A binder for the S4-like RNA binding protein from Mycoplasmatota faced a mixed chemical surface at the site examined here. Strands and adjoining loops present aromatic and aliphatic side chains among charged ones, so that groups which shed water readily lie beside groups which are costly to bury.

The target sequence was: MELPIKTESIKISQVLKMCNIVETGGQSKMFLENNVVTINGKRTISKSSKARPGDFIWINDKEVIEIVEVY

The starting design was a helical minibinder of 85 residues: MKSREEIEKEVQKSFEELLEKIRNGEITEKDVEVLKEVKEMLEELSERPLTLKVAELRLVYRRIIEQIIKKNPDLAEPLEELLKQ

The predicted pose of the binder on its target:
Amino acid sequence: MELPIKTESIKISQVLKMCNIVETGGQSKMFLENNVVTINGKRTISKSSKARPGDFIWINDKEVIEIVEVY
Amino acid sequence: MKSREEIEKEVQKSFEELLEKIRNGEITEKDVEVLKEVKEMLEELSERPLTLKVAELRLVYRRIIEQIIKKNPDLAEPLEELLKQ
Repeated sequence: MELPIKTESIKISQVLKMCNIVETGGQSKMFLENNVVTINGKRTISKSSKARPGDFIWINDKEVIEIVEVY
Repeated sequence: MKSREEIEKEVQKSFEELLEKIRNGEITEKDVEVLKEVKEMLEELSERPLTLKVAELRLVYRRIIEQIIKKNPDLAEPLEELLKQ
């Protein structure tokens, strides 16, 4: 799945919200604690971790989200 | 003979290294050879029952090549060839 962003970077919590995986920032924290989420192979449990265009986010080593530029 | 899991780990490690080089502007013709090796690994995985993981790895492979071509258009011809069967 591609997630287009207009900014230089995006927080992982916002990625989870925009992809409809969670509804709130509090749910983002619980999701990251209970699931294996990596940004380019590095596991993140902080909801403020950032991804940039060209990064791949893997969820539970199965589902992948690519961050892309909007233009 | 490597296991499916070992091949998958090698592919993902190569992806992580290539993505860092793309971000740092360090891609060279040598990385085209790396991508040929990764393609062979993906073809070997495809000779086995297809899994969601392998399908996602093939998608990421295509996306990485597209990112490289965008920043390194002089490598477009050999890289586009890798996207063909």

All structures, and every gain, loss or tie in binding, were computed rather than measured. Each variant carried one or two binder mutations, made in the best design so far.

Glu16Met replaced a helix 1 glutamate that lay against target loop residues Asn40 and Gly41. Predicted binding moved downward relative to the starting design. The variant could not be placed reliably on the target, leaving the cause uncertain, although this loop may prefer a polar neighbour.

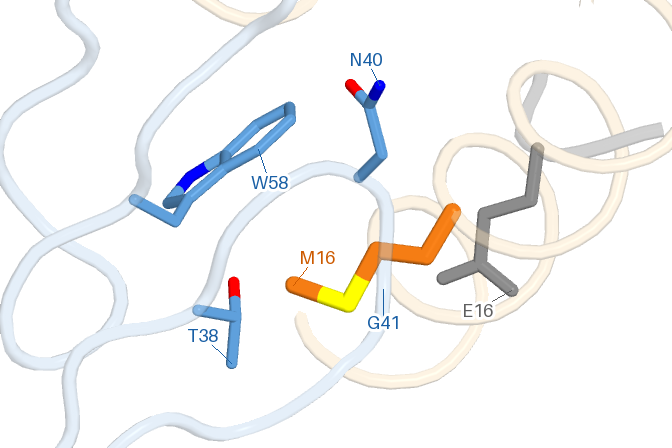
Glu16Met is shown with the old side chain in gray, the new one in orange, and target Thr38, Asn40, Gly41 and Trp58 in blue. Here and below, any dashes link polar atoms that lie close in one sampled model; the description keeps to bonds found in a majority of the models.

Glu43Gln removed a charge from helix 2, at a position with no consistent target contact. It left the predicted association essentially unaltered and was not retained. Glutamine made no lasting contact either, which probably explained the indifference.

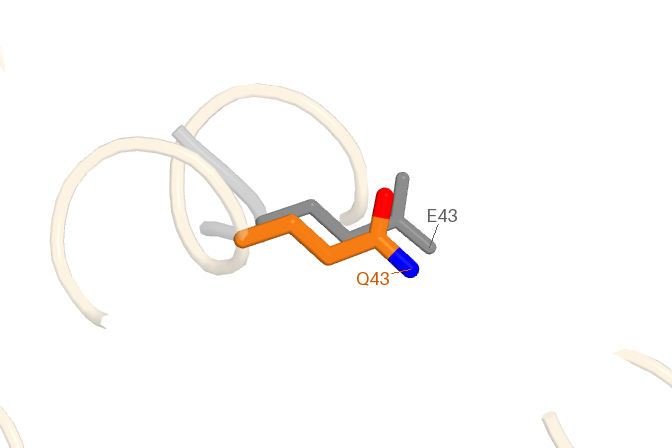
Glu43Gln is shown with no target residue near enough to be drawn.

Glu56Tyr put an aromatic ring on helix 3, where glutamate had rested against target Trp58 and Val64. The mutation pushed modelled binding downward. No dependable complex emerged, and one possibility is that the rigid ring was too large for the space.

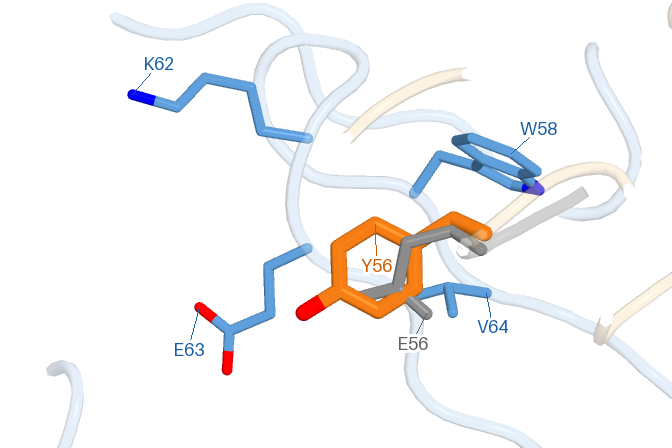
Glu56Tyr is shown beside target Trp58, Lys62, Glu63 and Val64.

Glu56Leu gave the same position, next to target Trp58 and Val64, an aliphatic side chain. Predicted engagement intensified greatly, and this became the best design so far. Leucine touched target Trp58, Lys62, Glu63 and Val64. Binder Leu52 also reached target Lys62, while binder Lys53 lost a hydrogen bond to the backbone of target Asp61. Leucine probably covered the nonpolar patch without the cost of burying a carboxylate, and with a better shape than tyrosine.

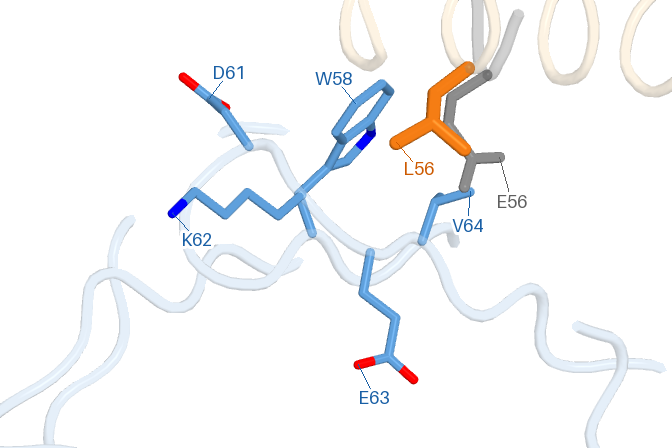
Glu56Leu is shown with target Trp58 and the stretch from Asp61 to Val64.

Gln12Lys + Glu16Met changed two helix 1 residues, the first grazing target Trp58 and the second lying on target Gly41. According to the model, the pair lowered affinity. Lysine met target Trp58 and formed a salt bridge with Asp61, while methionine touched target Asn40 and Gly41. These added contacts did not explain the decline, though Glu16Met had already been unfavourable alone.

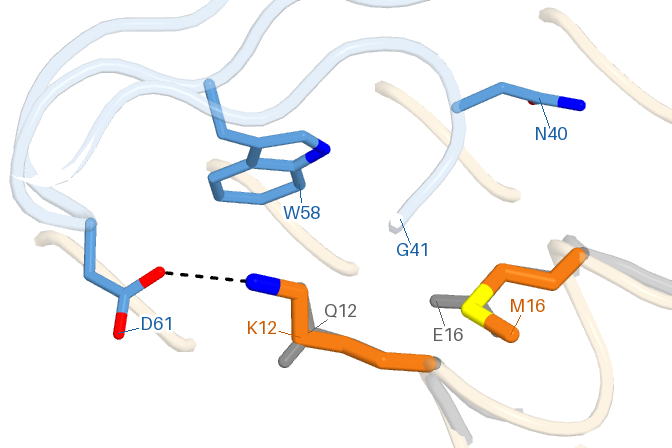
Gln12Lys + Glu16Met is shown near target Asn40, Gly41, Trp58 and Asp61.

Val54Leu + Leu59Trp enlarged two helix 3 residues, neither in regular contact with the target. Computed binding moved upward, and both mutations were carried forward. Binder Leu54 remained off the interface, whereas Trp59 spread across target Met1, Glu2, Phe56, Val64 and Glu66. The broad indole plausibly extended the buried surface, but neither mutation was tested alone.

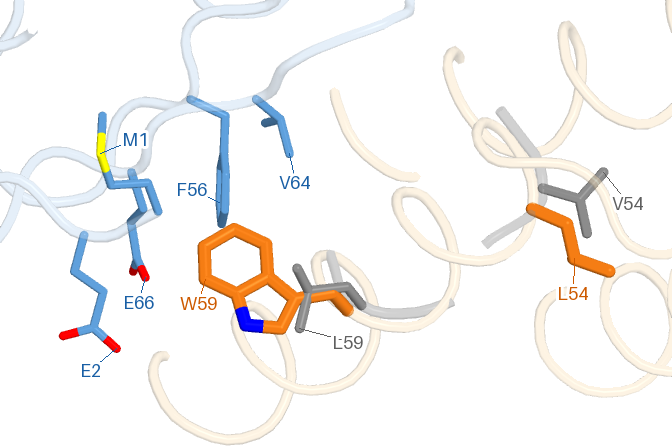
Val54Leu + Leu59Trp is shown with target Met1, Glu2, Phe56, Val64 and Glu66.

Arg63Tyr + Lys70Val removed two positive charges from helix 3. The arginine had formed salt bridges with target Glu2 and Glu66 and leaned on Phe56, while the lysine had paired with target Glu69. The mutations greatly weakened the predicted association, and no binding orientation could be trusted. Loss of charge pairing with these glutamates was a likely cause, although the share of each mutation was unknown.

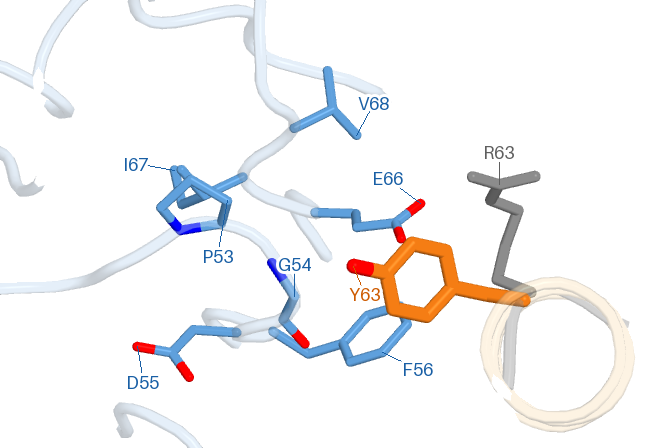
Arg63Tyr is overlaid on the earlier design's pose, near target Phe56, Glu66 and Val68.

Gln12Arg + Ile64Phe altered a helix 1 glutamine that now rested on target Trp58 and a helix 3 isoleucine that touched target Phe56. The pair pushed predicted binding sharply downward. Both new residues kept those partners, and arginine added a salt bridge to target Asp61. However, binder Leu19 shifted from target Phe56 to Asn40, and binder Lys53 left target Trp58. The larger side chains may have disturbed neighbouring packing.

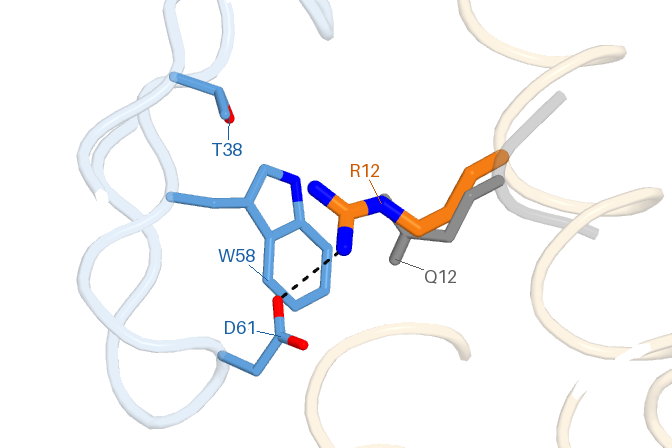
Gln12Arg is shown beside target Thr38, Trp58 and Asp61.

Leu57Lys introduced a charge on helix 3 where leucine had lain against target Trp58. Modelled engagement waned. The lysine only brushed that ring, and binder Lys53 lost contact with it, suggesting that the indole was better covered by a hydrophobic residue here.

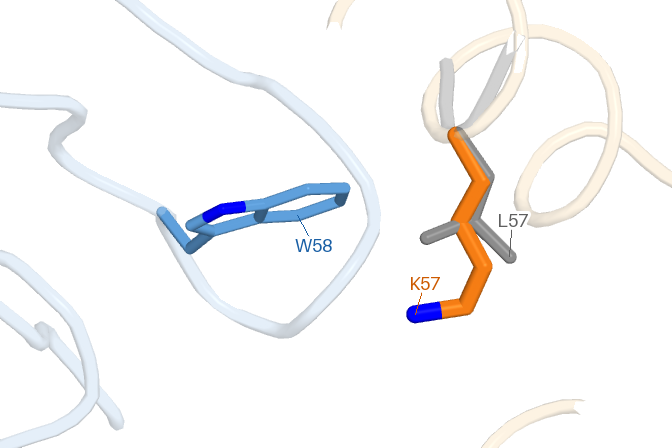
Leu57Lys is shown next to target Trp58.

Arg23Lys + Leu57Glu changed the same leucine on target Trp58, together with a helix 1 arginine that paired with target Asp55 near the like-charged Arg52. Predicted affinity fell steeply, and the complex had no well-defined arrangement. A charge at binder position 57 was again a plausible cause, though Arg23Lys could have contributed.

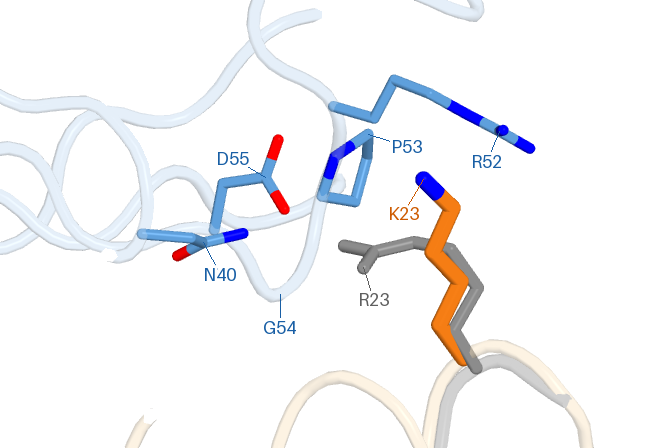
Arg23Lys is overlaid on the earlier design's pose, near target Arg52, Pro53 and Asp55.

Leu19Gly deleted a helix 1 side chain that touched target Phe56. Computed binding moved neither clearly up nor down, and leucine was kept. Glycine made no persistent contact, and binder Val60 lost touch with target Trp58. Apparently these contacts contributed little on balance.

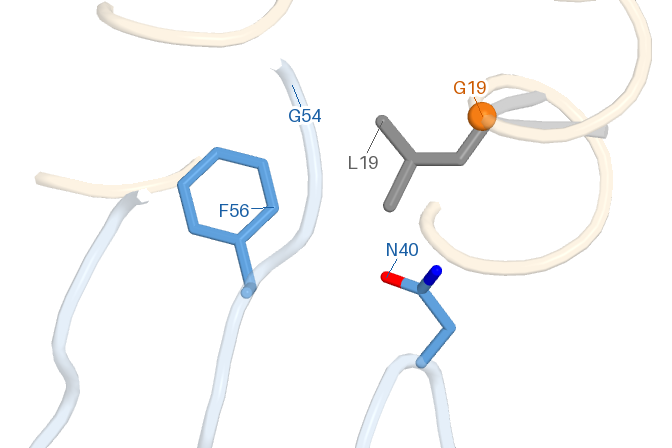
Leu19Gly is shown with target Asn40, Gly54 and Phe56.

Leu56Ile + Arg63Tyr replaced the helix 3 leucine that touched target Trp58, Lys62, Glu63 and Val64, and the arginine that bridged target Glu2 and Glu66. Relative to the best design so far, the predicted association weakened greatly, with no reliable placement of the binder. Arg63Tyr had now appeared in two large losses, which cast suspicion on it, but the branching of isoleucine close to the backbone might also have fitted poorly.

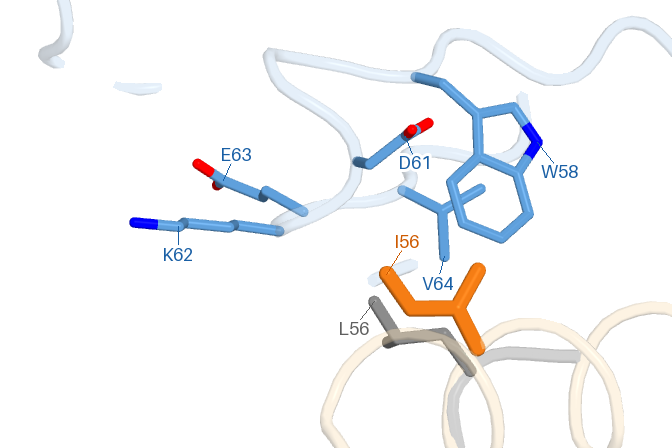
Leu56Ile is overlaid on the earlier design's pose, beside target Trp58 and Asp61 to Val64.

Arg23Gln + Val60Ile neutralised the helix 1 partner of target Asp55 and enlarged a helix 3 valine seated among target Phe56, Trp58 and Val64. The pair drove modelled binding far downward. Glutamine hydrogen-bonded to target Arg52 and Asp55, and isoleucine kept the valine's partners. Binder Leu52, Lys53 and Leu56, however, lost their packing against target Lys62, Asp61 and Glu63, respectively. The extra bulk may have displaced helix 3, the missing salt bridge may have mattered, or both.

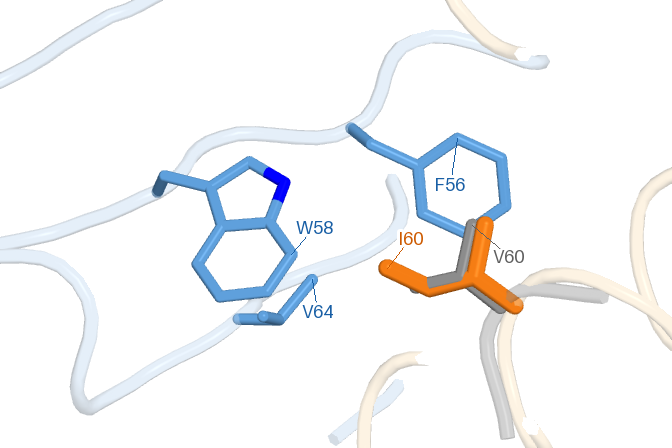
Val60Ile is shown among target Phe56, Trp58 and Val64.

Arg23Ile + Leu56Phe exchanged the arginine paired with target Asp55 and the leucine lying against target Trp58 and Val64. Predicted engagement waned severely, and no credible bound structure was obtained. The result resembled that of tyrosine at binder position 56, suggesting a poor fit for aromatic rings, although removal of the arginine confounded this reading.

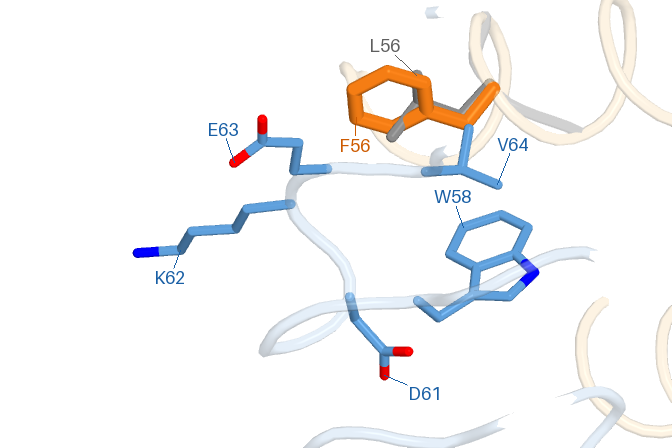
Leu56Phe is overlaid on the earlier design's pose, with target Trp58 and Asp61 to Val64.

Leu19Gly + Leu57Phe changed the leucines touching target Phe56 and Trp58, respectively. According to the model, affinity stayed about the same, and the pair was not adopted. Glycine again made no lasting contact, while phenylalanine lay against target Trp58 and binder Lys53 withdrew from it. Since Leu19Gly alone had been neutral, binder position 57 seemed to tolerate another hydrophobic residue.

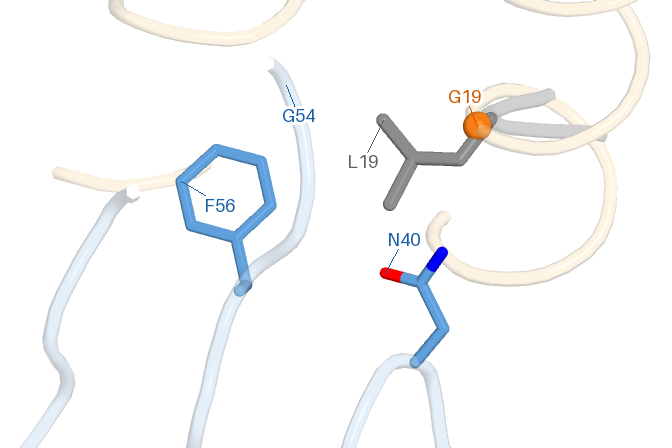
Leu19Gly from this pair is shown near target Asn40, Gly54 and Phe56.

Gln12His + Leu19Val altered the helix 1 residues resting on target Trp58 and Phe56. Predicted binding moved upward, and both mutations were kept. Histidine stayed on target Trp58, and valine touched both Asn40 and Phe56. Target Asn40 gained hydrogen bonds from binder Glu20 and the backbone of binder Glu16. Against this, Glu20 approached the like-charged target Asp55, binder Leu56 left target Glu63, and binder Lys70 lost its salt bridge to target Glu69. Helix 1 may have settled more favourably against the loop, though neither mutation could be credited separately.

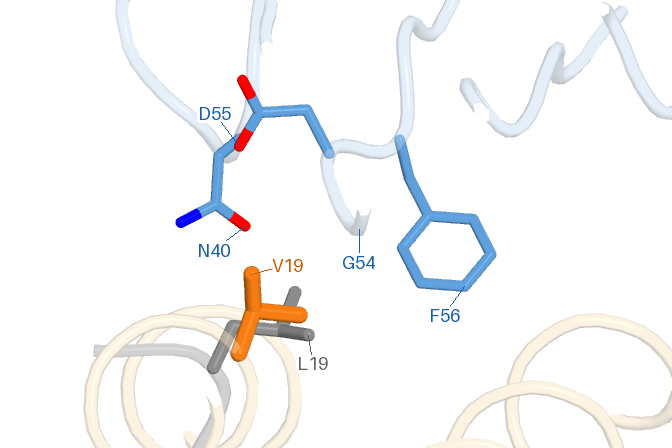
Leu19Val is shown with target Asn40, Gly54, Asp55 and Phe56.

The best design overall carried Gln12His + Leu19Val + Val54Leu + Glu56Leu + Leu59Trp. It was predicted to bind far better than the starting design, with a confidently modelled interface.

Its sequence was: MKSREEIEKEVHKSFEELVEKIRNGEITEKDVEVLKEVKEMLEELSERPLTLKLALLRWVYRRIIEQIIKKNPDLAEPLEELLKQ

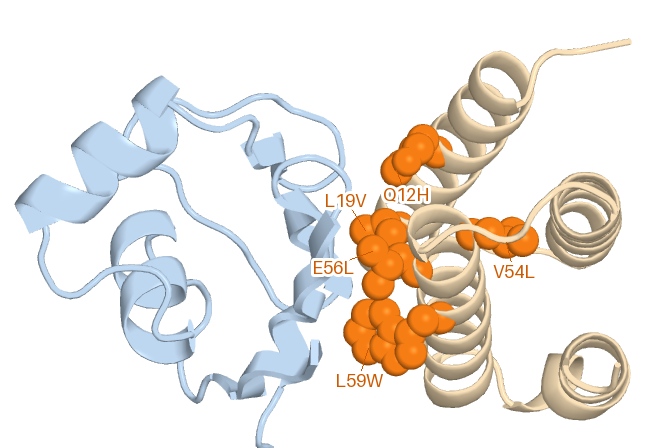
The final complex is shown with the target in pale blue, the binder in pale orange, and side chains that differ from the start as orange spheres.

Taken together, the predictions favoured a hydrophobic face on helix 3 covering target Phe56, Trp58 and Val64. On the binder, this meant leucine at position 56, the clearest single gain, with leucine or phenylalanine at 57, valine at 60, isoleucine at 64, and tryptophan at 59, which arrived together with Leu54. Around this patch the preferred design kept polar partners: binder Arg63 for target Glu2 and Glu66, Arg23 for target Asp55, Lys53 for target Asp61, and Gln67 for target Gly54 and Glu66. On helix 1, the predictions favoured His12 with Val19, and glutamate over methionine at 16. They disfavoured tyrosine at binder position 56 and charge at 57. On the less certain evidence of paired mutations, they also argued against isoleucine or phenylalanine at 56, added bulk at 60 or 64, lysine or arginine at 12, and replacement of Arg23 or Arg63.